Side-chain swaps in a minibinder against YdeE

A loop tryptophan, with the broadest side chain a protein can offer, marked the binding site on YdeE, a predicted transcriptional regulator from Bacillales with an AraC-type DNA-binding domain. Elsewhere the site mixed nonpolar surfaces with acidic patches and lysines. All structures and binding effects described here were predicted by computation, and none was measured.

The target, possibly one domain of the protein: MSETKLPDMTVKDLDELKLVGFRVLCAGDDYINEIPKASSRLSARMKEIKRVVSPVHQYGAFVVEGDEDDNDGYWVCVEVEEVEDIPPDMVTLTVPPQKYAVTRHRGNNKKIMDAYDELHRWINEHHYTRLKNQWHIEKFNSWMDAENVDVELYDTISD

The starting 68-residue minibinder: NNIPFFFFYGQYVKLKRSMTAEELLERNGGALAAAAEEDEEEVEELEKEIVRALLEELWEEALEEQRQ

The binder began with a phenylalanine-rich loop against the target's W143, I32 and F140. Its first helix set Y9 among the target's F62, M113, Y116 and H120, while its fourth helix paired charges with the target's K110, D114 and D117. Every swap was made in the binder, and each trial was built on and compared with the best design so far.

Trial 1 combined R52Q and L58F, and ranked lower. In the fourth helix, R52 had lain against the target's M113 and formed salt bridges with D114 and D117, while L58 touched the target's D29. Glutamine cannot replace that positive charge, but the variant could not be placed reliably, leaving the cause uncertain.

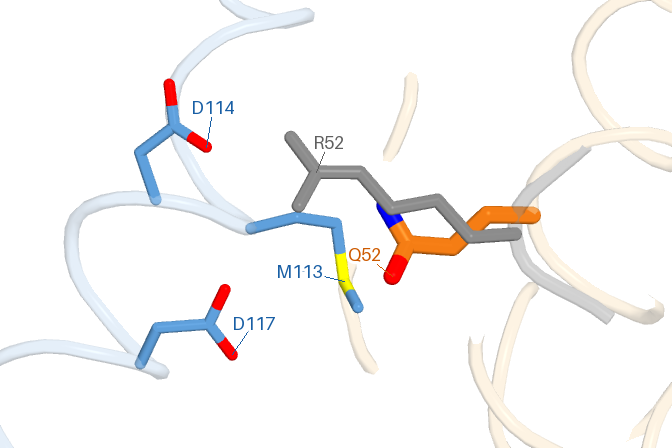
R52Q near the target's M113, D114 and D117, with the old side chain gray, the new one orange and target residues blue. Dashes in these pictures mark polar contacts in a single prediction; the discussion ignores those that don't recur across predictions.

F6W and R17N, in trial 2, left predicted affinity about unchanged. The larger loop residue kept its contact with the target's W143, hydrogen-bonded to that backbone and reached P36, S39 and N109. In the first helix, N17 traded salt bridges to the target's D67 and D72 for a hydrogen bond to the V64 backbone. Gains and losses may have cancelled, and the starting design stayed.

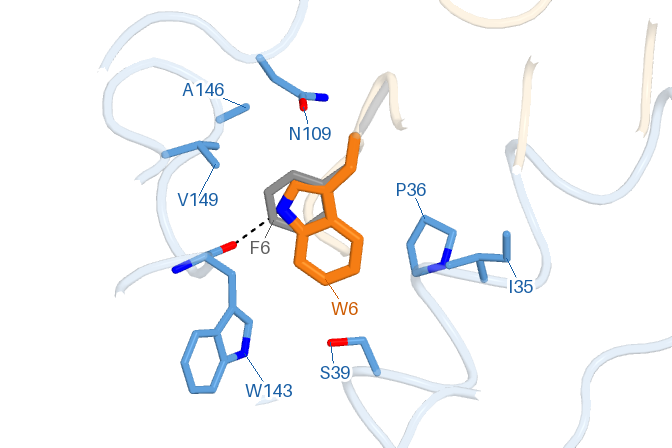
F6W with the target's P36, S39, N109 and W143.

Trial 3 introduced V13M and E44D, which the calculation disfavored. V13, in the first helix, had rested on the target's V64, whereas E44 had no lasting partner. The longer methionine may have fitted poorly, though no dependable model emerged to show it.

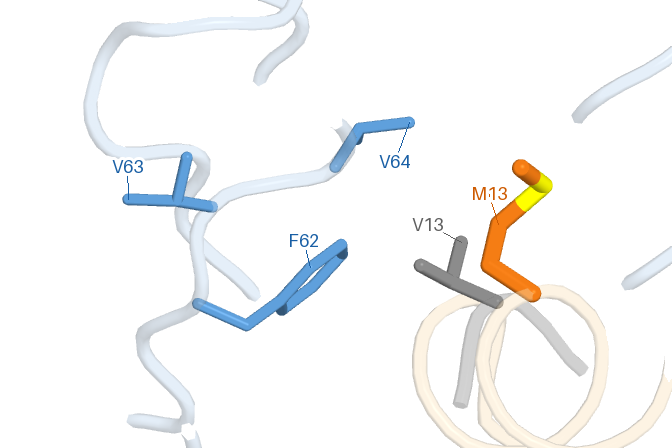
V13M beside the target's F62, V63 and V64.

With V13A, K48L and R52Y, trial 4 ranked lower. Its binding arrangement was unresolved, but the swaps shortened the side chain facing the target's V64 and removed the positive charges that had paired with its D114 and D117, a plausible cost at an acidic patch.

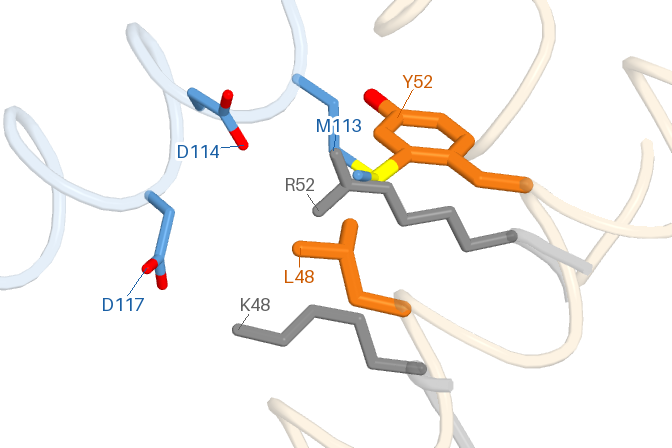
R52Y and K48L near the target's M113, D114 and D117.

P4E, F8M and S18L were computed to be unfavorable in trial 5. In the loop, F8 had leaned on the target's E138 and F140, and P4 had grazed its P36, S40 and M144. S18, in the first helix, had only brushed the target's G28 and D29. Losing the aromatic ring or the rigid proline could have mattered, but the new placement was uncertain.

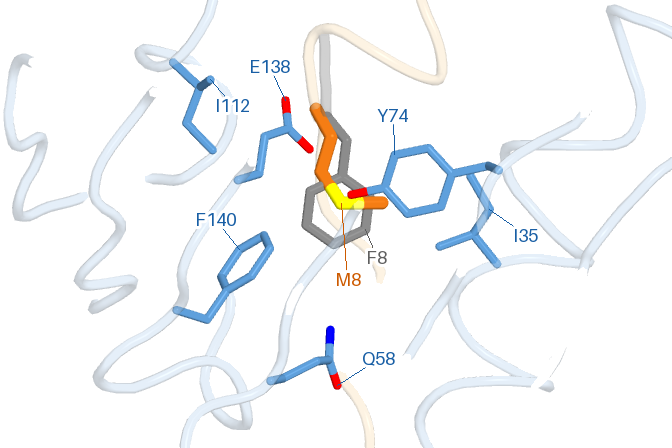
F8M among the target's Y74, E138 and F140.

Trial 6 paired S18L with K48R, and predicted affinity decreased. Arginine preserved the charge with which K48 had bridged to the target's D117, so charge loss was not the reason. Leucine may have been unsuited to the spot near the target's G28 and D29, although it was never tested alone and this model too was unreliable.

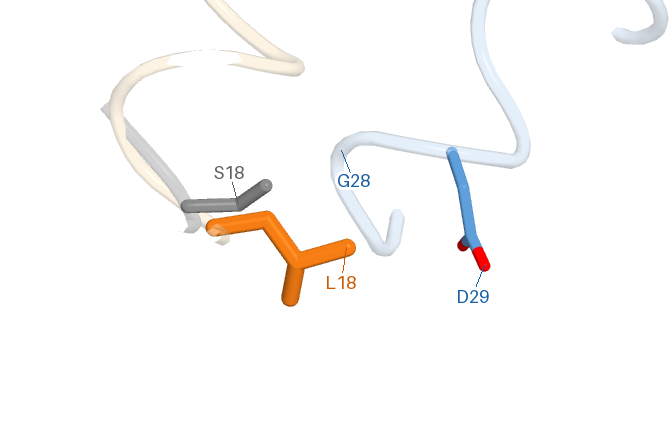
S18L next to the target's G28 and D29.

In trial 7, F5L and F7I were predicted to stabilize the complex. Position 5 exchanged a backbone hydrogen bond to the target's N109 for contact with P36. Where F7 had pressed on the target's I32, I7 touched that residue and its surroundings only lightly. The binder's I3 gained the target's K37, and P4 and F6 gained its M144, although binder E60 lost its salt bridge to K110. Smaller side chains perhaps let the loop settle better. Both swaps were carried forward.

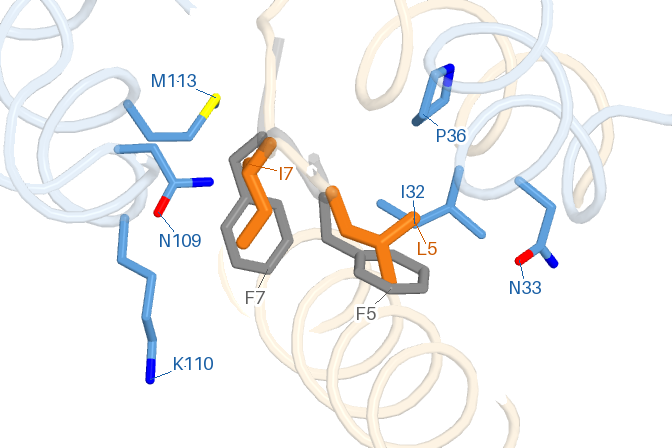
F7I and F5L with the target's I32, P36 and N109.

I7F with W59Y ranked about level in trial 8. The restored phenylalanine made only glancing contacts. In the fourth helix, Y59 kept tryptophan's contacts with the target's I32 and K110 and added a hydrogen bond to N109. The E60 salt bridge returned, but the loop's new contacts through I3 and F6 disappeared, possibly offsetting the gains. Neither swap was kept.

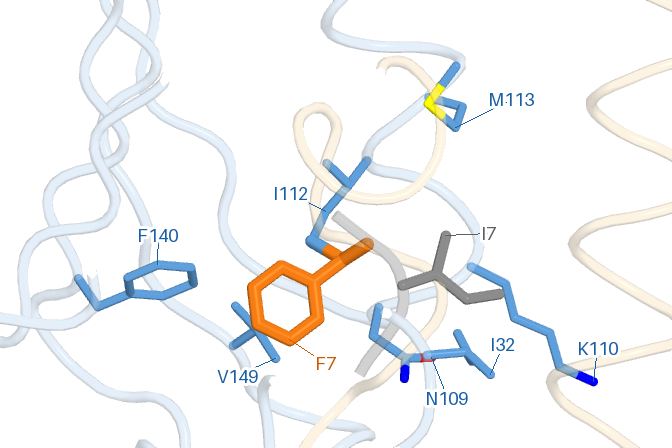
I7F near the target's I32, N109 and I112.

Trial 9 tried I7F with K14F, and the calculation had no clear preference. F7 now rested on the target's N109, K110 and M113. In the first helix, K14 had bridged to the target's D67 and D72 and hydrogen-bonded to the G73 backbone. F14 instead nestled among the target's Y31, F62, G73 and Y74, so aromatic contact may have compensated for the lost polar bonds. The best design so far stood.

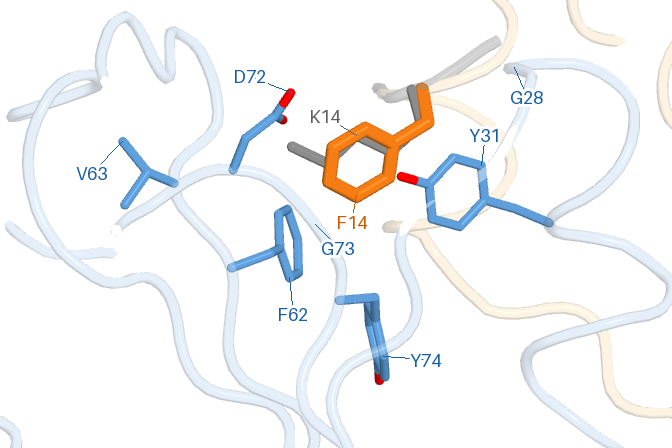
K14F among the target's Y31, F62, G73 and Y74.

P4W and L58E, in trial 10, ranked far lower. P4 had touched the target's M144, and L58 its D29. No trustworthy complex was obtained, but tryptophan may have disturbed the loop, and glutamate could have been repelled by the aspartate.

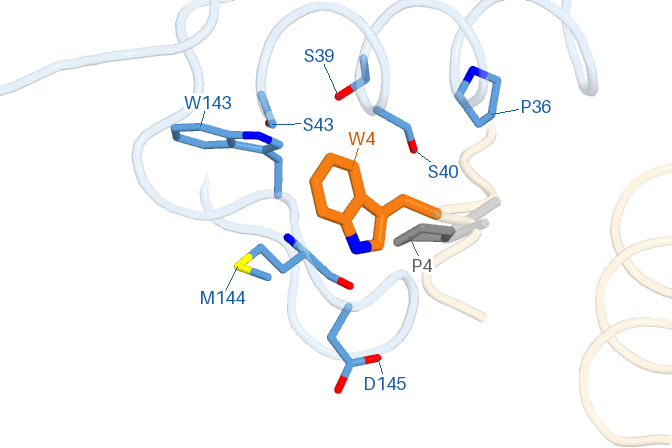
P4W near the target's P36, W143 and M144.

Trial 11 brought K14L and A62N, and was disfavored by the calculation. L14 touched the target's Y31, G73 and Y74 but gave up lysine's polar bonds, and binder R17 also lost its bridge to D67. In the fourth helix, N62 turned a faint contact with the target's N33 into a hydrogen bond. Leucine perhaps compensated less well than phenylalanine had, though the accompanying swaps differed.

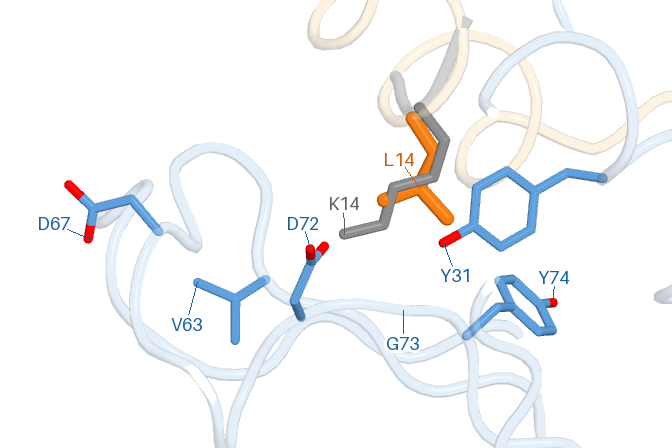
K14L with the target's Y31, D67, D72 and Y74.

F6M and W59Y raised predicted affinity in trial 12. Flexible M6 retained the target's N109, W143 and V149 while releasing M144, D145 and A146. The binder's I3 shifted to the target's S39 and M144, and P4 reached its A146. Y59 again hydrogen-bonded to the target's N109. Since W59Y had brought no net gain alongside I7F, its value on its own remained unclear. Both swaps were retained.

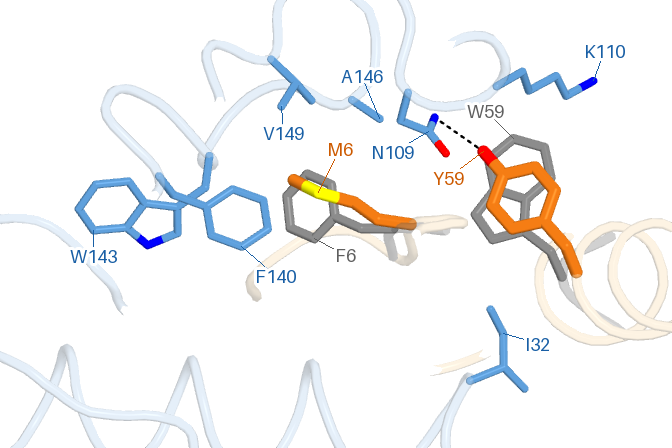
F6M and W59Y with the target's I32, N109, K110, W143 and V149.

Trial 13, P4D with Y59Q, was computed to be strongly unfavorable. D4 only skimmed the target's P36 and M144, where proline had sat against M144 and A146. Q59 kept the target's I32 but lost K110 and the hydrogen bond to N109, and binder I7 lost its backbone bond to N109 too. Both rings may have helped seat the binder.

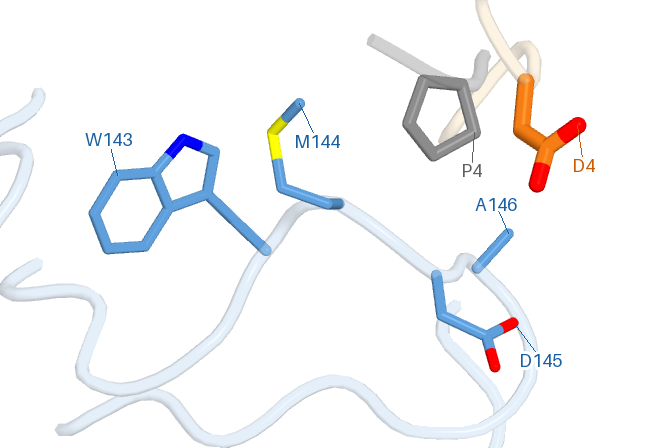
P4D beside the target's M144 and A146.

With I7F, K14E and R52E in trial 14, predicted affinity decreased sharply. The complex could not be modelled with confidence. I7F had been tolerated in earlier combinations, so the likelier cause was charge reversal: glutamates replaced the partners of the target's D67 and D72 and of its D114 and D117.

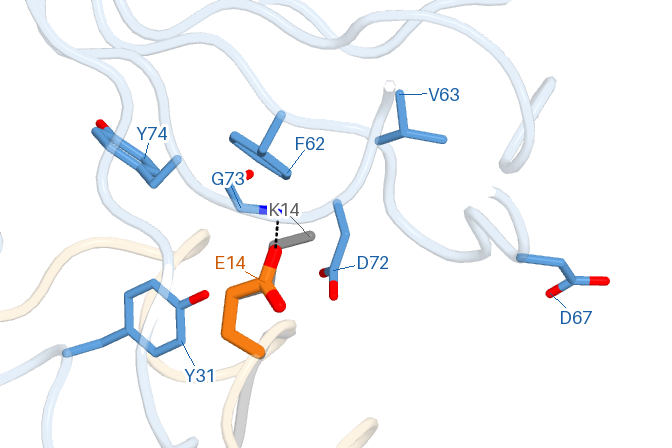
K14E near the target's D67, D72 and G73.

The calculation favored Q11A and K14R in trial 15. R14 preserved lysine's salt bridges and its bond to the target's G73 backbone, and added a hydrogen bond to the V63 backbone, as suits arginine's wider array of donors. Nearby, A11 kept the target's Y31 but released I32, which binder L55 now touched. The two swaps, whose effects were not separated, entered the best design so far.

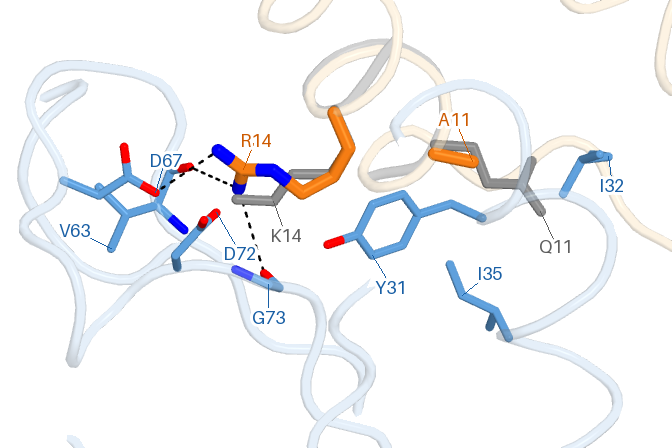
K14R and Q11A with the target's Y31, V63, D67, D72 and G73.

L58H and E60R were predicted to destabilize the complex greatly in trial 16. H58 still touched the target's D29, but R60 had no stable partner where E60 had bridged to the target's K110. Trial 7 had ranked higher despite losing that bridge, so its loss seemed an incomplete explanation. Repulsion from the lysine or a poorly suited histidine may have contributed.

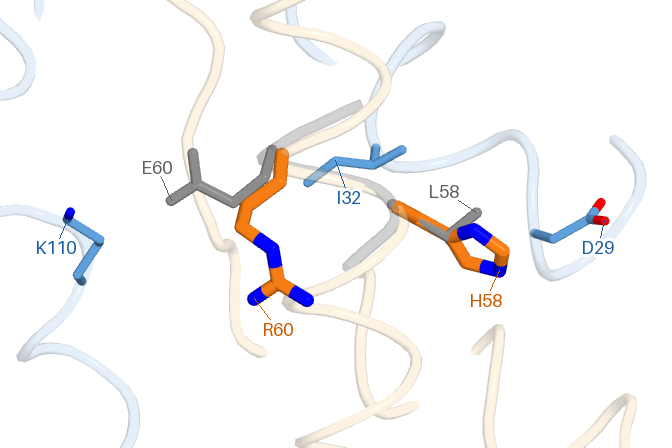
L58H and E60R near the target's D29, I32 and K110.

Trial 17 made I3L, G10A and V43A, and ranked higher. L3 lay against the target's P36 and K37, leaving isoleucine's contacts with S39, S40, W143 and M144, and binder P4 and L5 also settled on P36. A10 met the target's F62 and Y74, which glycine had scarcely reached, and may have steadied the first helix. Position 43, in the fourth helix, had no persistent target contact before or after. All three were kept, with no way to apportion credit.

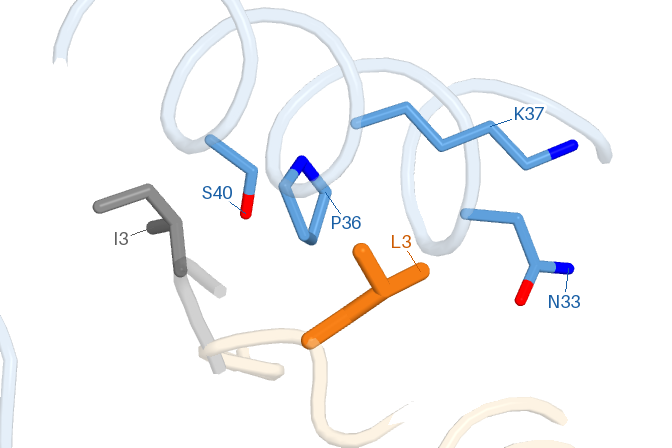
I3L near the target's P36, K37 and S40, with the old binder laid onto the new pose.

That design was the best overall. It carried I3L, F5L, F6M, F7I, G10A, Q11A, K14R, V43A and W59Y, ranked far higher than the start, and had a confidently predicted interface.

The final sequence: NNLPLMIFYAAYVRLKRSMTAEELLERNGGALAAAAEEDEEEAEELEKEIVRALLEELYEEALEEQRQ

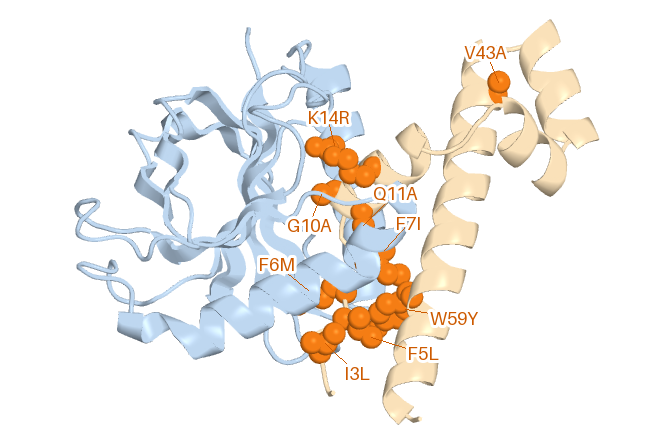
The whole final complex, with the target pale blue, the binder pale orange and side chains that differ from the start as orange spheres.

For this target, the predictions favored a binder loop with medium-sized nonpolar side chains: L3, P4 and L5 around the target's P36, M6 against its W143 and V149, and I7 by its N109 and K110. Aromatic residues anchored the modelled interface, with F8 against the target's Y74 and F140, Y9 (never varied) among its F62, M113, Y116 and H120, and Y59 across its I32 and K110 with a hydrogen bond to N109. Alanines at binder positions 10 and 11 suited the target's F62, Y74 and Y31, and V13 met its V64.

The calculation also favored complementary charges: binder R14 toward the target's D72 and nearby backbone, K48 and R52 toward its D114 and D117 patch, and E60 toward its K110. It disfavored designs that reversed the charge at binder positions 14, 52 or 60, neutralized R52, replaced P4, V13 or L58, or put leucine at 18 or glutamine at 59. Because swaps always came in groups, each of these preferences remained an inference.